Side-chain edits in a minibinder against a TIGR04076 family protein

The target was a TIGR04076 family protein from Bacillota, or possibly one domain of it: MEQKIKLIVEASGCPSYNIGDEIIFDGPLLDKENSGNICMMALGAVFPFVYAARKGVVTEQPLQCPDCAEKVIFRIKTV

The starting design was an 85-residue minibinder: NNLKRNARLLRLFVADIAYQASQYLSKKDAKELLRLARQAIEAMGGNGGEVDEKRAEALFDKIAEYLPPDMKRVFLFIINDFVYN

Backbone model:
């Protein structure tokens, strides 16, 4: 059972993100065609939560980008 | 024994989970959580030493106490998946 996992930008102080932007993972792969920008720091920081979500364990807690100069918040969902 | 095999990956997961959880804790609790996470990473070979499985597992229990409920479920799932299965 391979569910797609979606990160949704809920808040952004960074010009690289717009609220509502989506980053989609199709199994082990980033869906480049349907995903917005994601910086490497954010990608690394959310990795355990995406891993768990692929296995059916999804957090309701918003996730943050670790770049301390910017407030970028993601919500994780299954699709 | 699976802890030794997965130590590198677990060190990364512990660091990331501790960071995310710390954003929702008081300043005092966040500092303690990050301190515990650093110790767990060291116990898992993050300082170049050997993996101390008993110490790492004790630290996982302490770390779990600081996590918001949803993140605790994620953390315990990952620990179970990589250490006990």
């Amino acid at each position: 059972m391979e569910q797609k996992i979606k990160l949704i930008v809920e808040a952004s102080g960074c010009p690289s993100y717009n609220i509502g932007d989506e980053i989609i993972f199709d199994g082990p792969l980033l869906d480049k065609e349907n995903s917005g920008n994601i910086c490497m720091m954010a990608l690394g920081a959310v990795f355990p939560f995406v891993y768990a979500a692929r296995k059916g364990v999804v957090t309701e807690q918003p996730l943050q980008c670790p770049d301390c100069a910017e407030k970028v918040i993601f919500r994780i969902k299954t699709v | 024994n699976n802890l030794k095999r997965n130590a590198r990956l677990l060190r990364l997961f512990v660091a990331d989970i501790a960071y995310q959880a710390s954003q929702y804790l008081s300043k005092k609790d966040a500092k303690e959580l990050l301190r515990l996470a650093r110790q767990a990473i060291e116990a898992m070979g993050g300082n170049g030493g050997e993996v101390d499985e008993k110490r790492a597992e004790a630290l996982f229990d302490k770390i779990a106490e600081y996590l918001p409920p949803d993140m605790k479920r994620v953390f315990l799932f990952i620990i179970n998946d990589f250490v006990y299965n």

The site comprised a largely hydrophobic helical stretch of the target, G44 to K55, and the following loop, V57 to P66. Binder helix 1 ran from target F47 and P48 to the far end of that loop, while helix 4 covered target Y51, A52 and the loop's beginning. All structures and effects described here came from computed predictions, and none was measured.

The first design carried Q23L, in helix 1, where the glutamine rested against target Q64. The edit did essentially nothing to predicted binding, so the start remained the parent sequence. Leucine touched Q64 too, suggesting that this contact did not need an amide.

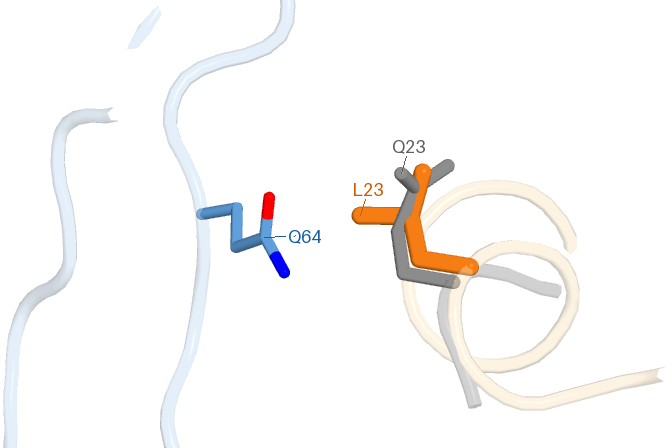
Q23L beside target Q64, with the old side chain in gray, the new one in orange and target residues in blue. In every panel, a dashed line is a polar contact in that particular model; a bond that most other predictions lack is treated as absent in the text.

I17V shortened a helix 1 side chain that lay against target P48 and F49. Predicted affinity was maintained, and the edit was not kept. Valine reached both partners, while binder L9 gained contact with target F47 and binder Q20 a hydrogen bond to the target A45 backbone, without net benefit.

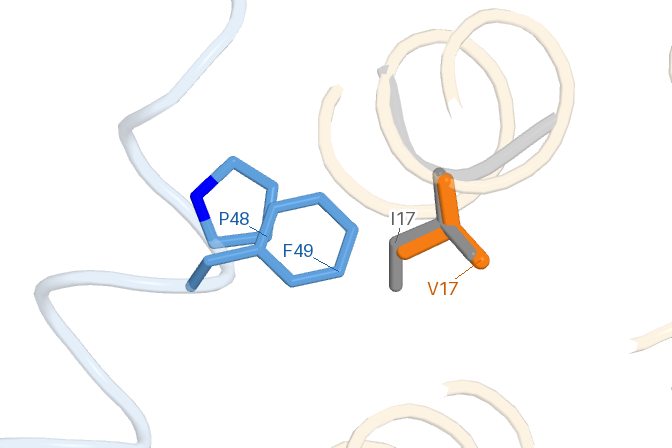
I17V with target P48 and F49.

F13M replaced a helix 1 phenylalanine that sat on target F47 and P48. The computed outcome was positive for binding, and this became the parent sequence. Methionine kept both partners, and binder L9 came into contact with F47. A flexible hydrophobic chain may fit around these target rings more easily than a rigid phenyl group.

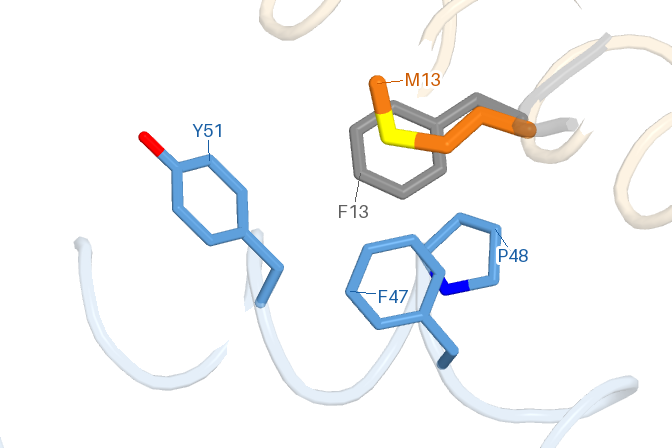
F13M with target F47, P48 and Y51.

Y19W enlarged a helix 1 aromatic residue that, in this parent sequence, touched target Q64 and P66. The variant was predicted to bind more strongly and was carried forward. Tryptophan covered target C65 as well, so its broader ring probably buried more of the loop.

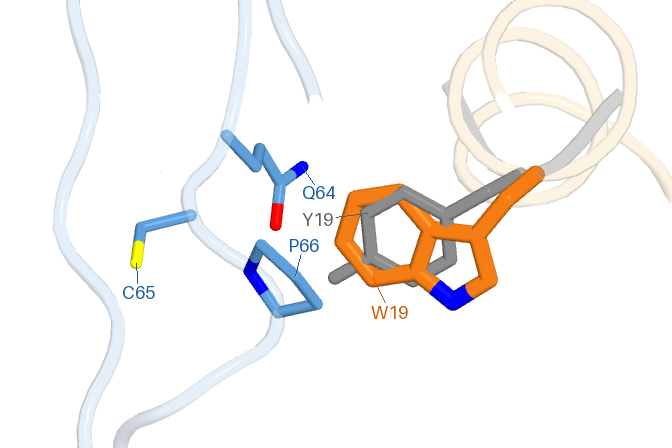
Y19W with target Q64, C65 and P66.

L12V trimmed a helix 1 leucine in contact with target F47. It made little difference to modelled binding, and leucine stayed. Valine had no consistent contact with the target, which suggested that this position contributed little.

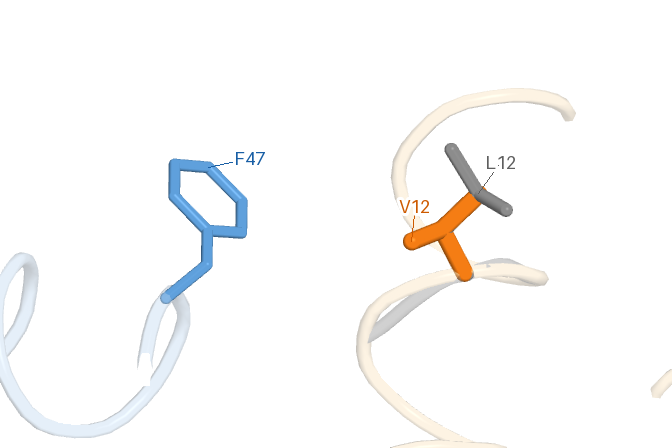
L12V beside target F47.

Y24H changed a helix 1 tyrosine that leaned on target Q61 and P62 and hydrogen-bonded to the P62 backbone. Computed affinity held level, leaving the parent sequence unchanged. Histidine reproduced these interactions, presumably because it also offers a flat ring with a hydrogen-bond donor.

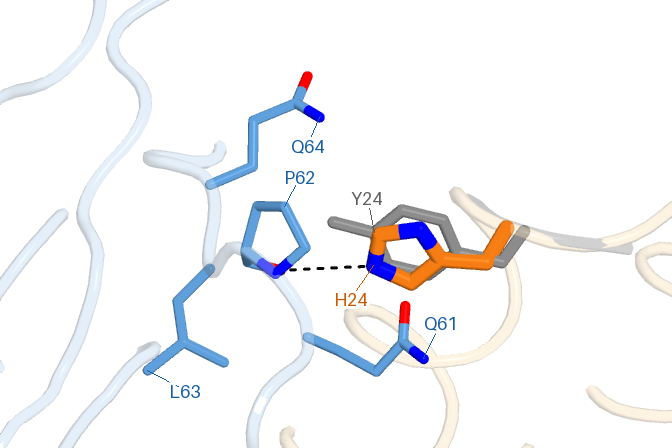
Y24H with target Q61, P62, L63 and Q64.

D16L put a hydrophobic residue in helix 1 where aspartate had met target A45 and P48. The computed result was negative for binding, and the edit was dropped. Leucine still touched P48 but met target G44 in place of A45. Its greater bulk may have kept it from settling as closely against the target helix.

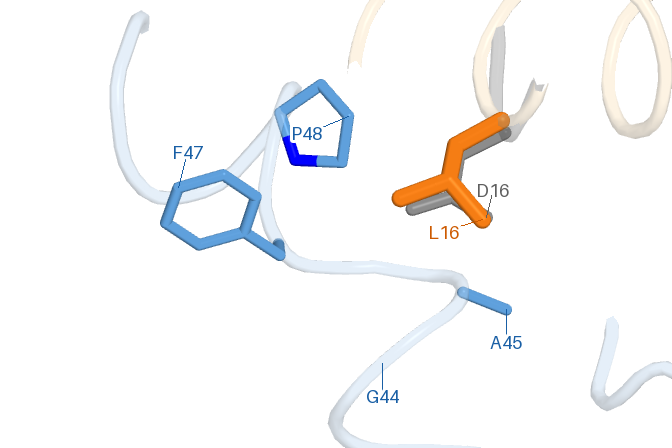
D16L with target G44, A45, F47 and P48.

Q20L replaced a helix 1 glutamine that lay against target F49 and L63 and hydrogen-bonded to the backbone at A45 and Q64. This design was predicted to bind less strongly than the parent sequence and was set aside. Leucine touched F49, L63 and Q64, but the hydrogen bonds were gone, and binder Y24 lost its packing against target P62. The amide probably mattered because it tied the target's helix and loop to the same binder residue.

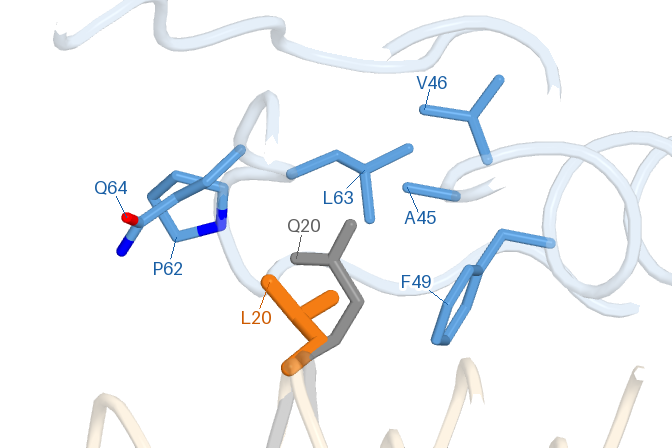
Q20L among target A45, F49, P62, L63 and Q64.

P68I altered a binder loop residue that only grazed target Q61. It left predicted binding essentially unchanged and was not adopted. Isoleucine made fuller contact with Q61, while binder V74 lost contact with target A52, so a gain and a loss may have cancelled.

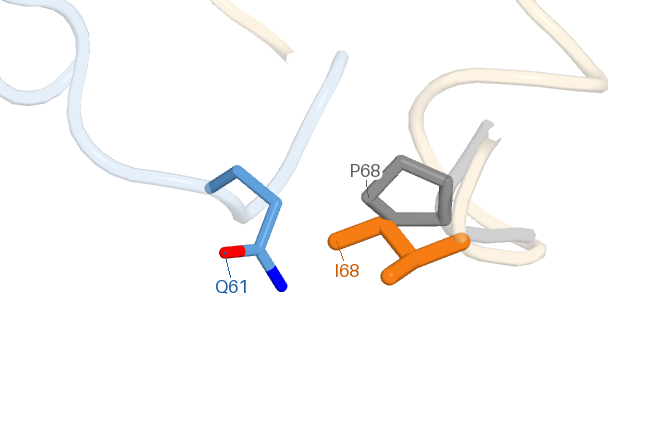
P68I beside target Q61.

The next design combined D70E, V74A, F77W and I78V in helix 4. Binder D70 had lain against target T59 and E60, hydrogen-bonding to T59 and the E60 and Q61 backbone. V74 had touched target F49 and A52, F77 had covered target Y51, A52, K55 and V57, and I78 had met target P48. Predicted affinity fell sharply, and the parent sequence stood. The binder could not be placed reliably, so there were no contacts to explain the loss or single out an edit.

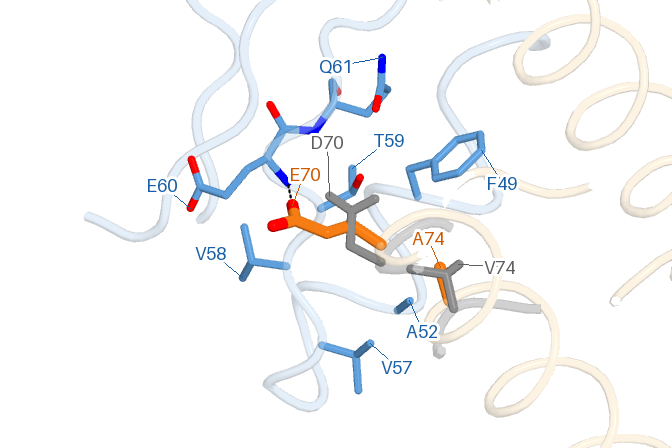
D70E and V74A with target F49, A52 and V57 to Q61.

D81V removed a helix 4 carboxylate that hydrogen-bonded to target Y51. The computed outcome was flat for binding, and aspartate stayed. Valine only brushed Y51, while binder I78 shifted its contact from target P48 to Y51. Either the hydrogen bond was worth little, or the rearrangement made up for it.

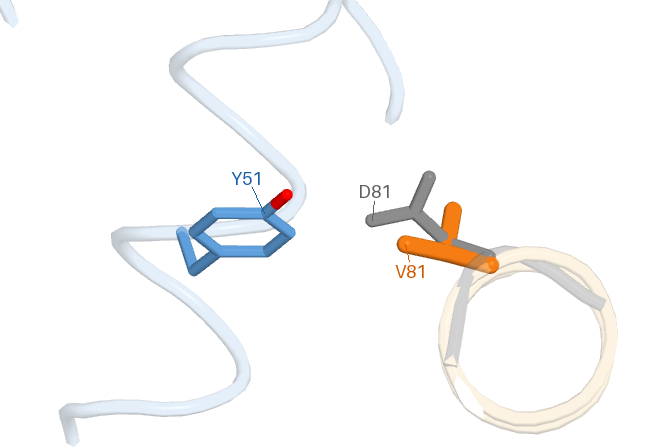
D81V beside target Y51.

M13Y, D16Y, D70M and V74I came together, across both contact helices. Binder M13 had touched target F47 and P48, and D16 target A45 and P48, while D70 had bonded to the target loop at T59 to Q61 and V74 had met target F49 and A52. The variant was predicted to bind far less strongly and was discarded. No dependable arrangement of the complex emerged. Every edit added bulk, making crowding plausible, but none could be blamed individually.

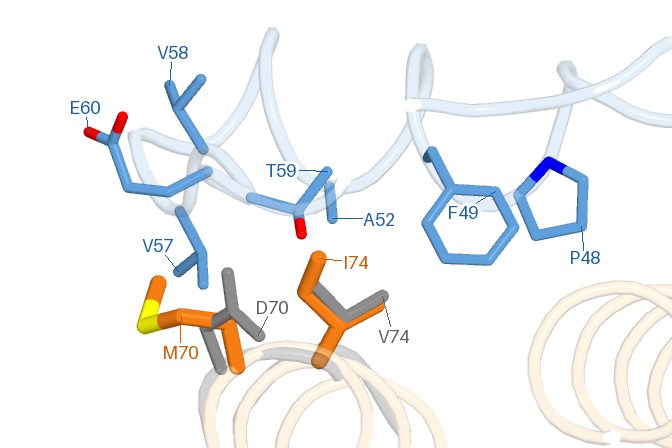
V74I and D70M with target P48, F49, A52 and V57 to E60.

V74Y, on its own, put an aromatic ring in helix 4 where valine had nestled against target F49 and A52. It greatly reduced predicted binding, and valine was retained. The binder's position became uncertain, leaving no new contacts to read. Most likely, the space between the binder and target helices was too tight for tyrosine.

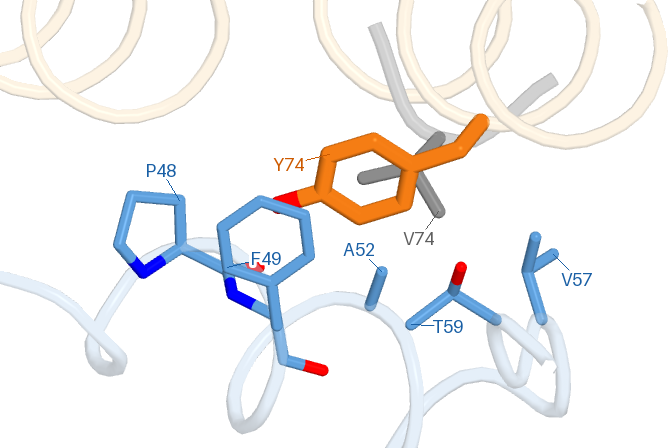
V74Y with target P48, F49, A52, V57 and T59.

D70S shortened the helix 4 residue that lay against target T59 and E60 and bonded to T59 and the E60 and Q61 backbone. Predicted affinity increased, and the edit entered the parent sequence. Serine gave up the Q61 bond but kept the rest, and binder V74 now reached target V57 and T59. A small hydroxyl side chain may have allowed a closer approach, and removing a negative charge beside target E60 may also have helped.

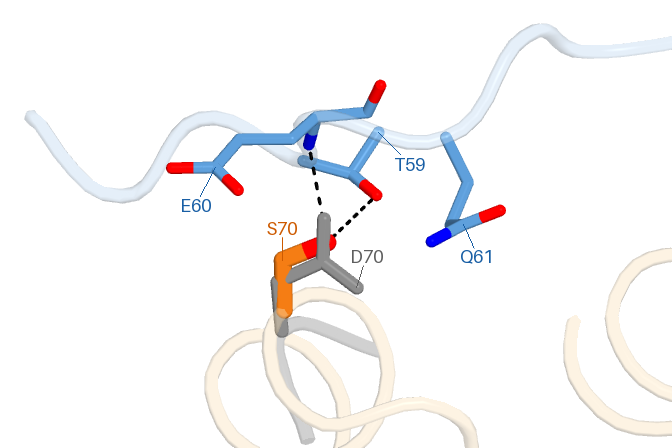
D70S with target T59, E60 and Q61.

Another design joined M13F, Q23S and Y24S in helix 1 with F82K in helix 4. Binder M13 had touched target F47 and P48, Q23 target Q64, Y24 target Q61 and P62, and F82 target Y51. The computed outcome was strongly negative for binding, and none of the edits was kept. F13 added target Y51 to its partners and S23 hydrogen-bonded to Q64, but S24 had no lasting contact and K82 scarcely reached Y51. Losing the rings at 24 and 82 may have compounded the return to phenylalanine at 13, which had earlier ranked below methionine, though their shares could not be separated.

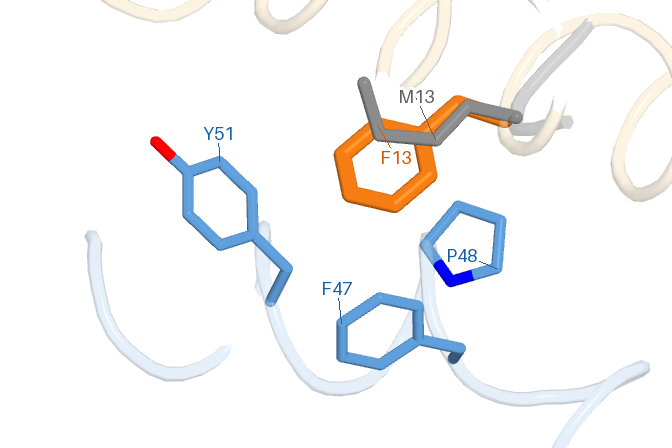
M13F with target F47, P48 and Y51.

L9D, D16T and Y24H in helix 1 were then combined with F77L in helix 4. Binder L9 had touched target F47, D16 target A45 and P48, Y24 target Q61 and P62, and F77 target Y51, A52, K55 and V57. The variant was predicted to bind more strongly and became the parent sequence. D9 made no regular contact, T16 and H24 preserved their predecessors' interactions, and L77 kept all but Y51. Binder I78 now met Y51, and binder D81 formed a salt bridge with target K55, although W19 lost target C65 and V74 lost target V57 and T59. The smaller residue at 77 may have made room for its neighbours, but the gain belongs to the set, of which only Y24H had been tried alone, with a neutral result.

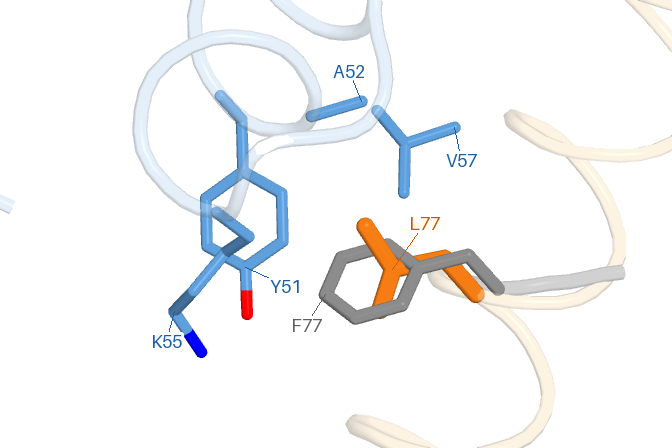
F77L with target Y51, A52, K55 and V57.

V74Y was tried in this new background, where the valine contacted target F49 and A52. It cut predicted binding severely and was rejected. Again the binder had no trustworthy placement. If crowding was the cause, smaller side chains at binder positions 70 and 77 had not relieved it.

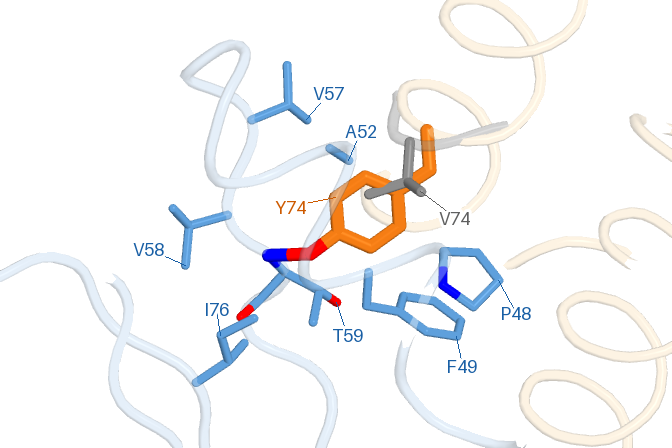
V74Y with target P48, F49, A52, V57 to T59 and I76.

S70D restored aspartate in helix 4, where serine had touched target T59 and E60 and bonded to T59 and the E60 backbone. Computed affinity decreased, so serine stayed. Aspartate kept those bonds and regained the one to the target Q61 backbone, but no longer nestled against E60. Serine was thus preferred in both backgrounds, suggesting that size or charge outweighed the extra hydrogen bond.

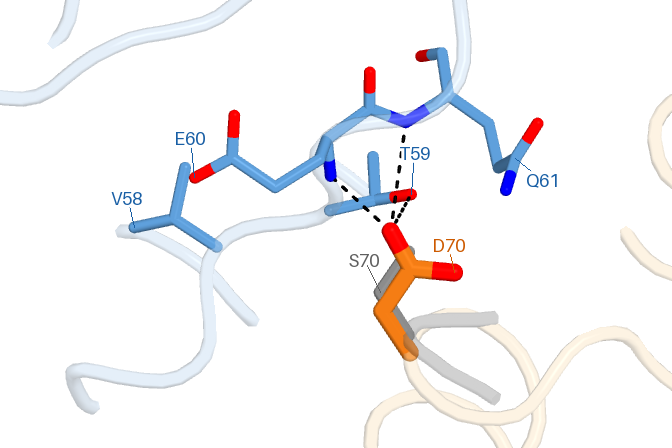
S70D with target V58, T59, E60 and Q61.

The best design overall carried L9D, F13M, D16T, Y19W, Y24H, D70S and F77L. It ranked far above the start in predicted binding, with a confidently modelled interface: NNLKRNARDLRLMVATIAWQASQHLSKKDAKELLRLARQAIEAMGGNGGEVDEKRAEALFDKIAEYLPPSMKRVFLLIINDFVYN

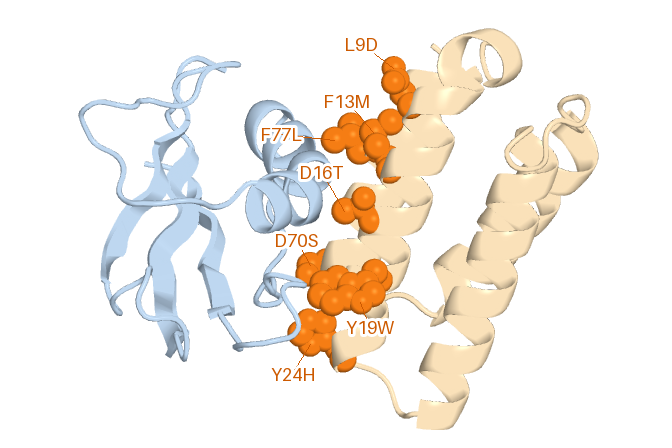
The whole final complex, with the target in pale blue, the binder in pale orange and side chains that differ from the start as orange spheres.

Against this target, the predictions favored a binder that covers the hydrophobic helix and offers hydrogen bonds to the adjoining loop. In binder helix 1, that meant a flexible methionine at 13 over target F47 and P48, a broad tryptophan at 19 against target Q64 and P66, and a glutamine at 20 linking the target backbone at A45 and Q64. Position 24 accepted tyrosine or histidine, each able to bond to the target P62 backbone. A compact polar residue appeared to suit position 16, and leucine was unfavorable both there and at 20.

In helix 4, the predictions favored a small, neutral serine at 70 beside target T59 and E60, and a compact valine at 74 against target F49 and A52. Aspartate at 70 and especially tyrosine at 74 were the choices to avoid. Hydrophobic residues at 71, 77, 78 and 82 completed this face, though none was tested alone. The single edits at binder positions 12, 17, 23, 68 and 81 changed little, whereas the combinations that reshaped helix 4, added bulk across both helices or included removal of the rings at 24 and 82 were predicted to weaken binding greatly.